The target was a DUF3127 domain-containing protein from the Chryseobacterium group.

Target sequence: MKLKATIVDETSPDHNSVIVSFEGDKNKKHFEIKCDFNPYVHKMRKWDSWEFSITWDSEIYTDKKTGEKSYFTYLICQRAVEINSPYGKKD

Starting minibinder sequence: SVERVLRELEGYGILSSREVASARRIYYRERAYLRRHAGSDSPIVRRVRRNNRTFLAFLEALLSIAKSLAS

All structures and outcomes here come from computed predictions, not from measurements.

## Design 1: E19Q, N51A

In the starting binder, E19 on helix 2 lay against target W56, and N51 on helix 3 against target F72. Upon changing them to glutamine and alanine, the complex was predicted to form more readily, and this design became the running best.

Both new residues kept those partners, while binder H37 gained packing against target E68 and binder I44 against target F72. Less charge and polarity may have suited the two aromatic rings, though neither change was tested alone.

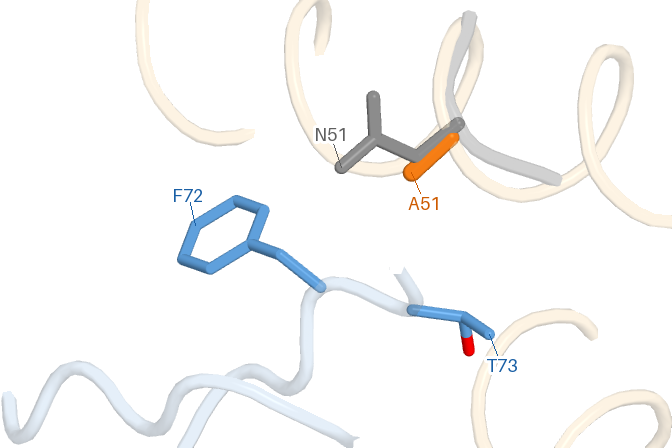
N51A beside target F72 and T73, with the old side chain in gray, the new one in orange and target residues in blue. Here and below, any dashes link polar atoms that lie close in one sampled model; the text follows the consensus of the predictions, so the two can differ.

## Design 2: S68L

Binder S68, near the end of helix 3, had no consistent contact with the target. In models of the complex, the S68L variant bound about as favorably as the running best, and it was not kept.

The leucine grazed target G24. Binder F58 reached target I54 and binder I65 reached target E23, but binder S64 lost its hydrogen bonds to the target backbone at G24 and K26. These gains and losses may have cancelled.

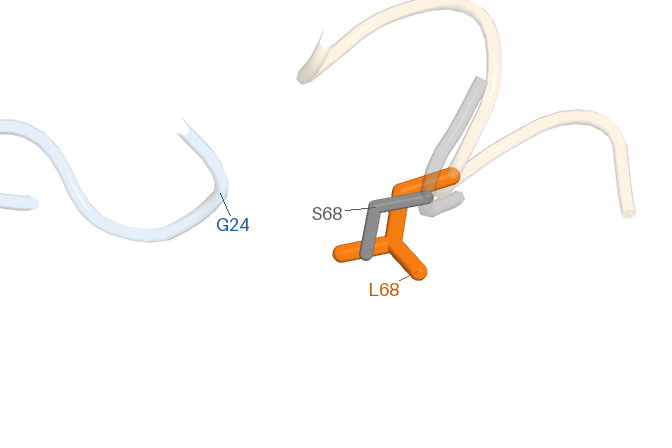
S68L beside target G24.

## Design 3: S22F, Y33N, R47Y

Binder S22 had hydrogen-bonded to target W56, and binder Y33 had rested on target E68 and S70. Binder R47 had formed a salt bridge with target E59 and leaned on target F72. The triple mutant was classed as strongly affinity-reducing in the predictions and was dropped.

F22 met target W56 without the hydrogen bond, and binder Q19 lost that ring. N33 touched target Y71 instead, and Y47 kept target F72 but had no salt bridge. Any of these losses could have contributed.

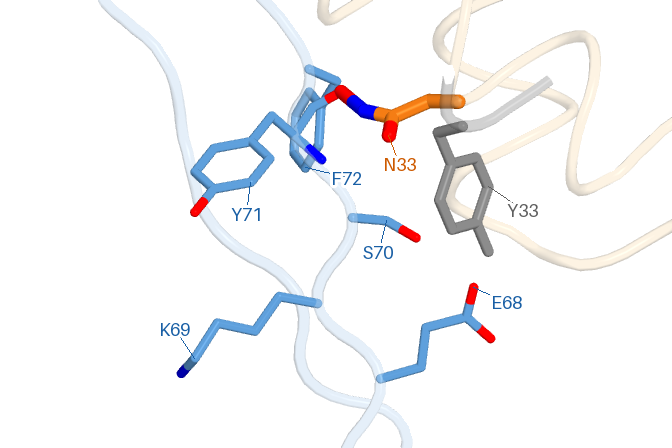
Y33N with target E68, K69, S70, Y71 and F72.

## Design 4: S42D

Binder S42 sat in a loop, with no lasting hold on the target. With S42D, the complex was predicted to form about as readily, so design 1 remained the running best. The aspartate found no partner either, which probably explains why its charge mattered little.

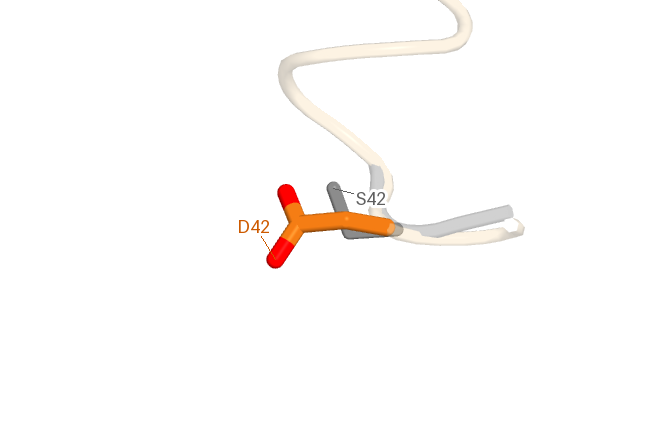
S42D, with no target residue near enough to be drawn.

## Design 5: S22I

Binder S22, the hydrogen-bond partner of target W56, was changed alone. In the modelled complex, the S22I variant bound far less favorably than the running best and was set aside.

Isoleucine only brushed target W56, and binder Q19 again lost its contact there. A serine hydroxyl can accept a hydrogen bond from the tryptophan ring NH. Isoleucine cannot, and its branched bulk probably also disturbed the fit around the ring.

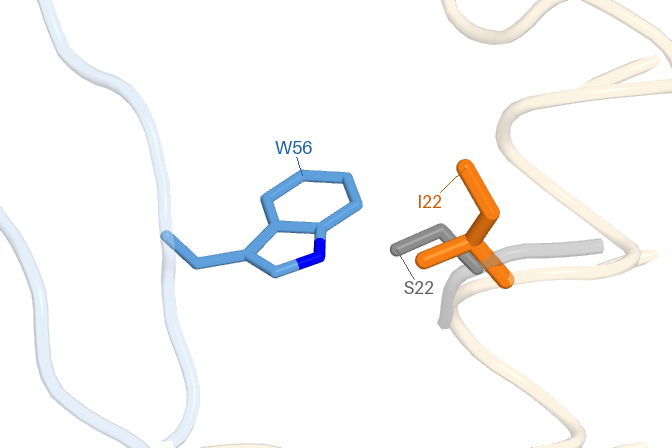
S22I beside target W56.

## Design 6: T54G, F55T

On helix 3, binder T54 had touched target F31, and binder F55 had covered target W56 and T73. The predictions classed the double mutant as sharply affinity-reducing, and it was not kept.

G54 and T55 scarcely reached target F31 and T73, respectively. Target W56 lost its contacts with binder L15, Q19 and S22 as well, although binder L59 now met it and binder Y33 hydrogen-bonded to target S70. Lost hydrophobic bulk and glycine's tendency to loosen a helix were both plausible causes.

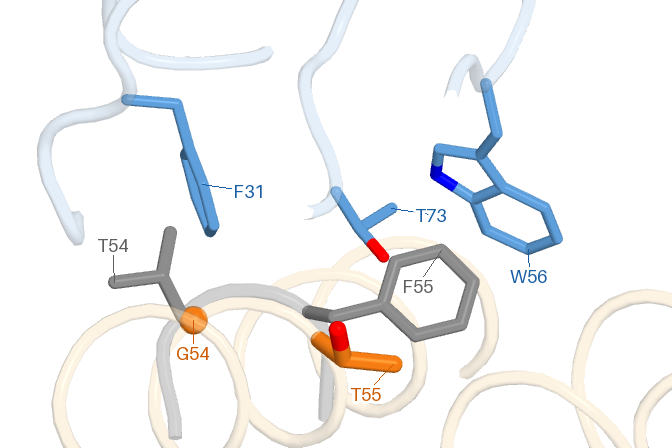
F55T and T54G with target F31, W56 and T73.

## Design 7: Q19S, R47V, S64V

Binder Q19 had contacted target W56, binder R47 had engaged target E59 and F72, and binder S64 had hydrogen-bonded to the target backbone at G24 and K26. Upon these changes, the complex was predicted to form far less readily, leaving design 1 in place.

S19 and V47 kept their aromatic partners, and V64 lay against target D25 and K26, but the salt bridge and backbone bonds were gone. Binder I44, T54 and A61 also lost packing, while binder I26 gained target S58. The missing polar interactions may have mattered, but the changes could not be separated.

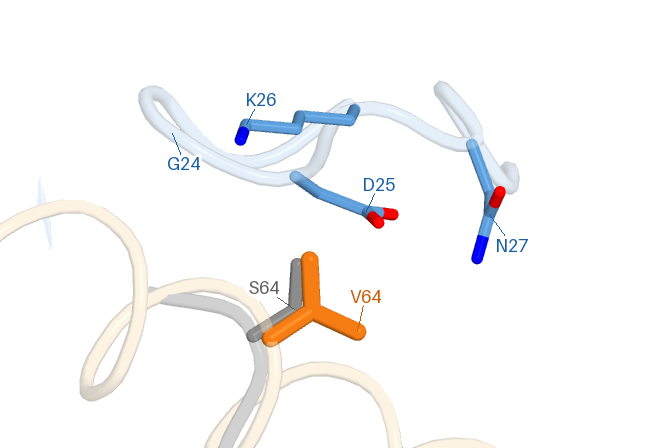
S64V with target G24, D25, K26 and N27.

## Design 8: K67R, S68L, L69R

None of binder K67, S68 and L69 had made a stable contact with the target. In models of the complex, the triple variant bound more favorably than the running best and replaced it.

R69 hydrogen-bonded to the backbone of target K2, L68 settled against target G24, and R67 remained free. Binder L15 gained target M1 and binder F58 gained target I54, while binder S64 lost its backbone bonds. Since S68L alone had been neutral, the long polar reach of R69 was a plausible source of the gain, although no design isolated it.

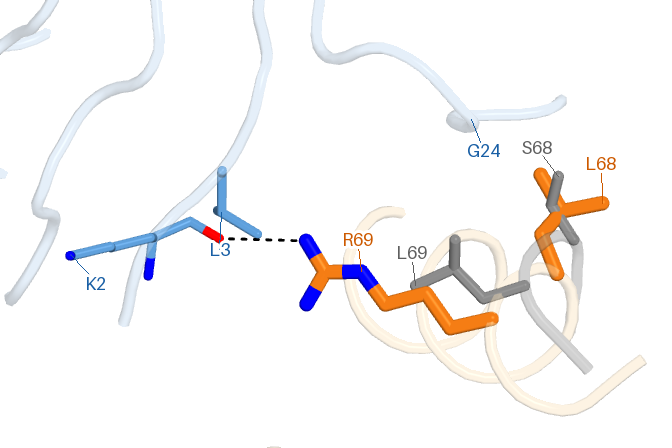
L69R and S68L with target K2, L3 and G24.

## Design 9: F55M

Binder F55 had spanned target W56 and T73. The F55M mutant was classed as affinity-neutral in the predictions, and design 8 remained the running best.

Methionine held target W56 but not T73, and binder A51 lost target F72. A flexible hydrophobic chain apparently covered the tryptophan well enough, suggesting that this position did not require a ring.

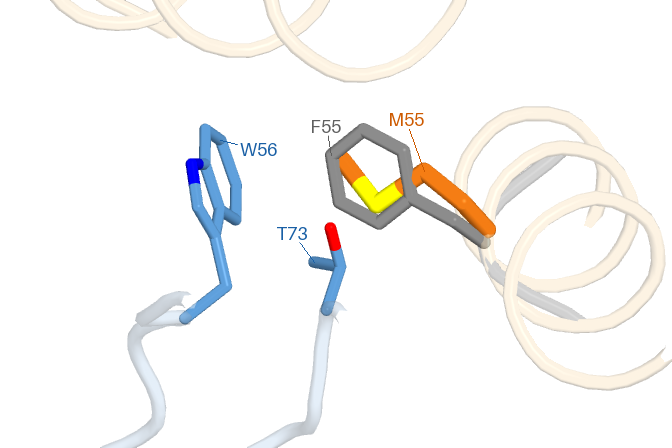
F55M beside target W56 and T73.

## Design 10: F58L

Binder F58 had nestled among target L3, F22, F31, I54, W56 and L75. Upon F58L, the complex was predicted to form less readily, and the phenylalanine was retained.

Leucine reached only target F31, W56 and L75. Binder E30 also lost its bond to the backbone of target T73, and binder A51 lost target F72. The smaller side chain probably underfilled this hydrophobic patch on the target's strands.

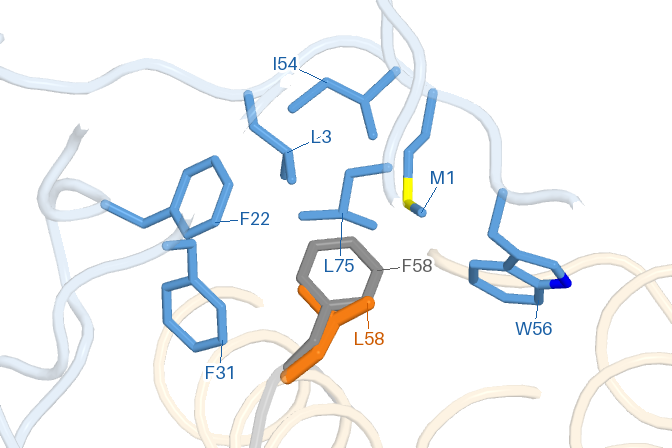
F58L among target M1, L3, F22, F31, I54, W56 and L75.

## Design 11: I44V, T54S, R67K

Binder I44 had rested on target Y61 and binder T54 on target F31, while binder R67 had no regular partner. The variant was modelled to bind about as favorably as the running best and was not carried forward.

V44 touched both target Y61 and F72, S54 only skimmed target F31, and K67 stayed free. These conservative changes seemed either individually minor or mutually offsetting.

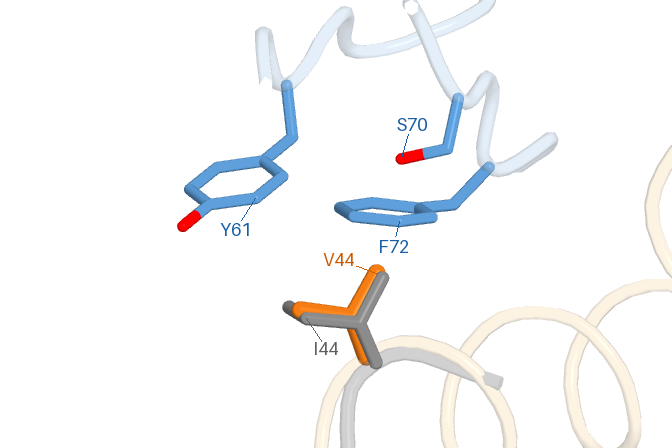
I44V with target Y61, S70 and F72.

## Design 12: E30S, E60L, L62K

Binder E30 had hydrogen-bonded to both the backbone and side chain of target T73. Binder E60 had grazed target N27, and binder L62 had lain against target M1 and L3. The mutant's predicted class was strongly affinity-reducing, and it was discarded.

The binder could not be placed reliably on the target, so its new contacts were unknown. Shortening E30 could have broken its hydrogen bonds, and lysine at 62 would have brought charge to a hydrophobic spot, but both explanations remained conjecture.

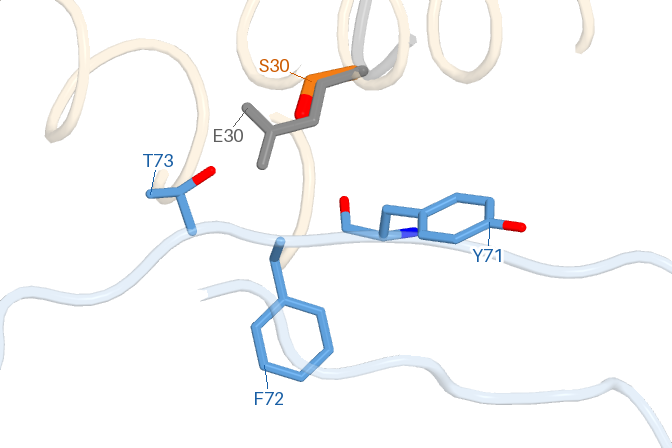
E30S with target Y71, F72 and T73, the variant laid onto the earlier design's pose.

## Design 13: A57M

Binder A57 had sat against target F31. With A57M, the complex was predicted to form about as readily, and the alanine stayed.

Methionine kept target F31 and extended to target K29. The added contact brought no clear benefit, perhaps because holding two flexible chains together cost as much as it returned.

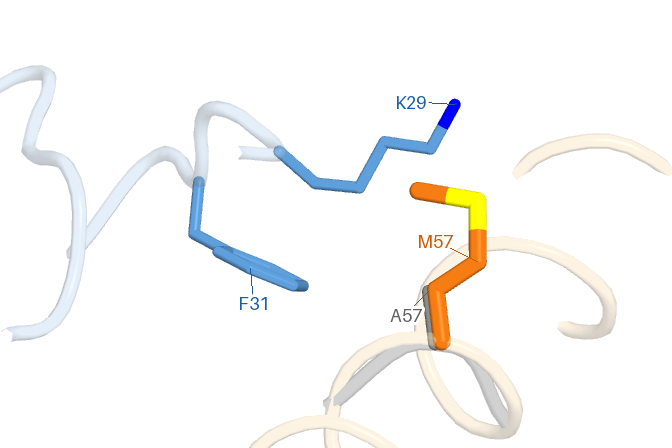
A57M beside target K29 and F31.

## Design 14: S64F

In the running best, binder S64 only brushed the target loop at G24, D25 and K26. In the modelled complex, the S64F variant bound about as favorably, so design 8 stood.

The ring lay along target D25, K26 and N27. This polar loop seemed to have room for a large residue but little hydrophobic surface to reward it.

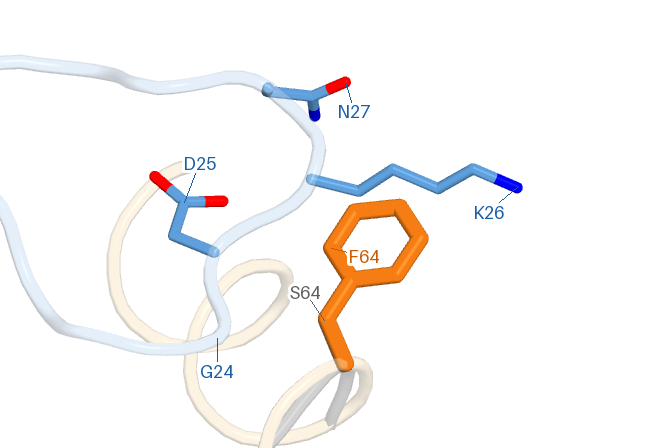
S64F with target G24, D25, K26 and N27.

## Design 15: S22L, R29F, E30F

On helix 2, binder S22 and E30 had hydrogen-bonded to target W56 and T73, respectively, and binder R29 had leaned on target Y71. The predictions classed this mutant as heavily affinity-reducing, and it was dropped.

F29 spread over target K69, S70 and Y71, but L22 and F30 made only glancing contacts in place of the hydrogen bonds. Binder Q19, Y33 and I44 lost packing, while binder L59 and L62 met target W56. Given S22I, the change at 22 might have been enough, so the cost of the others was unclear.

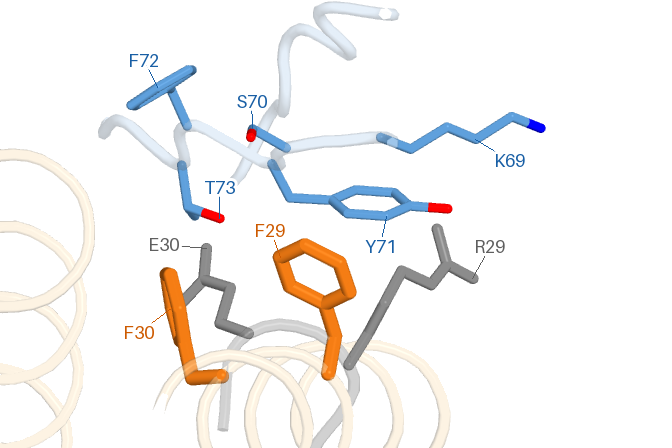
R29F and E30F with target K69, S70, Y71, F72 and T73.

## Design 16: A23E, E60Q

Binder A23 had fitted against target W56, and binder E60 had just reached target N27. Upon A23E and E60Q, the complex was predicted to form far less readily, and neither was kept.

E23 both touched and hydrogen-bonded to target W56, but binder S22 lost its bond to that ring and binder Q19 its packing. Binder I14 replaced L15 against target M1. Since Q60 still grazed target N27, the likelier cause was a larger, charged residue crowding the tryptophan.

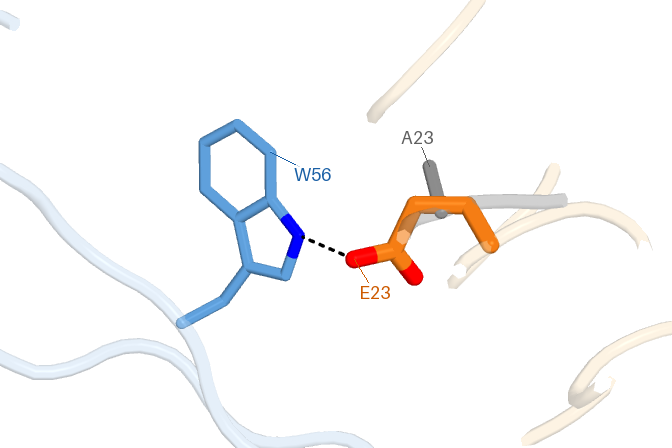
A23E beside target W56.

## Design 17: I26A

Binder I26, on helix 2, had pressed against target T73. In models of the complex, the I26A variant bound more favorably than the running best and took its place.

Alanine only lightly touched target S58 and T73, but binder S22 now packed against target W56 in addition to hydrogen-bonding to it. Removing bulk may have let helix 2 sit more snugly on the target.

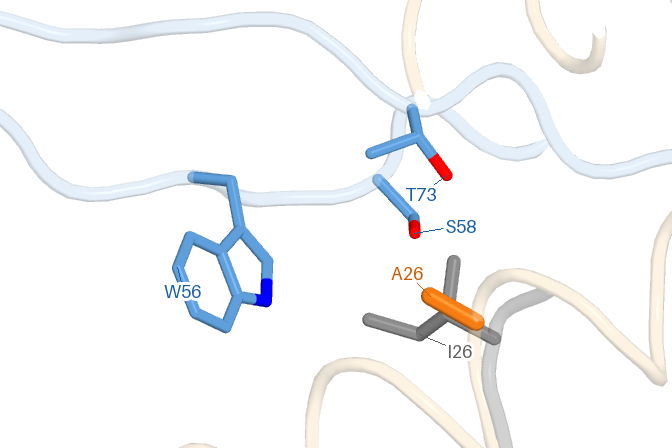
I26A with target W56, S58 and T73.

## Design 18: L15M, A51T

Binder L15, in a loop, had contacted target M1 and W56, and binder A51 had touched target F72. The double mutant was predicted to be affinity-neutral and was not adopted.

M15 kept target W56 but lost target M1, and T51 still met target F72. Preserving both aromatic contacts was probably sufficient.

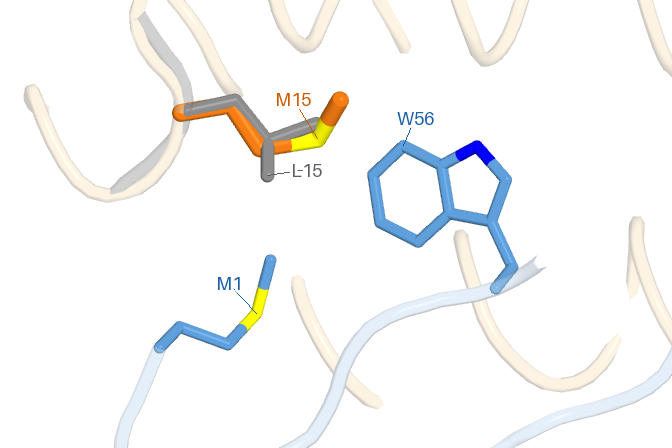
L15M beside target M1 and W56.

## The overall best design

Design 17 ranked highest, with predicted binding far better than that of the start. It carried E19Q, I26A, N51A, K67R, S68L and L69R, and its interface was modelled with confidence.

Final sequence: SVERVLRELEGYGILSSRQVASARRAYYRERAYLRRHAGSDSPIVRRVRRANRTFLAFLEALLSIARLRAS

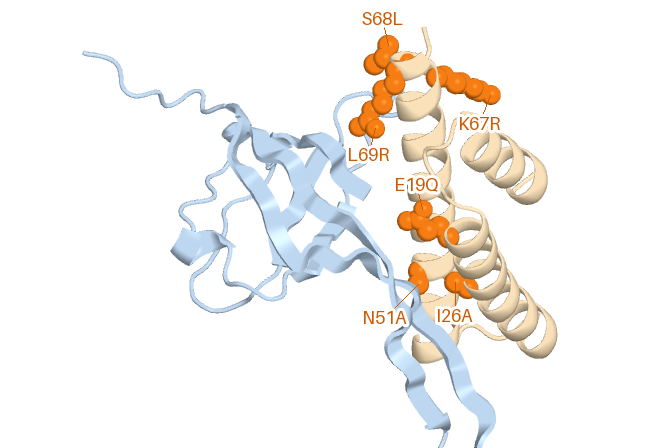
The whole final complex, with the target in pale blue, the binder in pale orange and side chains that differ from the start as orange spheres.

## What the target wanted from a binder

The predictions favored a close fit around target W56, supplied by binder L15, Q19, S22, A23, F55 and F58. Helix 2 did best with small residues there: a hydrogen-bonding serine at 22, and alanine at 23 and nearby 26. Helix 3 supplied the hydrophobic bulk, with phenylalanine preferred to leucine at 58, phenylalanine or methionine at 55, and L62 against target M1 and L3.

Around this core, the favored designs kept binder E30 hydrogen-bonded to target T73, and binder R36 and R47 paired with target E68 and E59. They also had glutamine at 19, a small residue at 51 against target F72, and R69 reaching the backbone of target K2, though none of these features was tested alone.

The predictions argued against bulk at binder positions 22 and 26 and a smaller residue at 58. Less directly, they disfavored charge at 23 or 62, shrinking 54 and 55 together, and removing the polar partners at 30 and 47. Larger hydrophobic residues at 57 and 64 added contacts without improving predicted binding.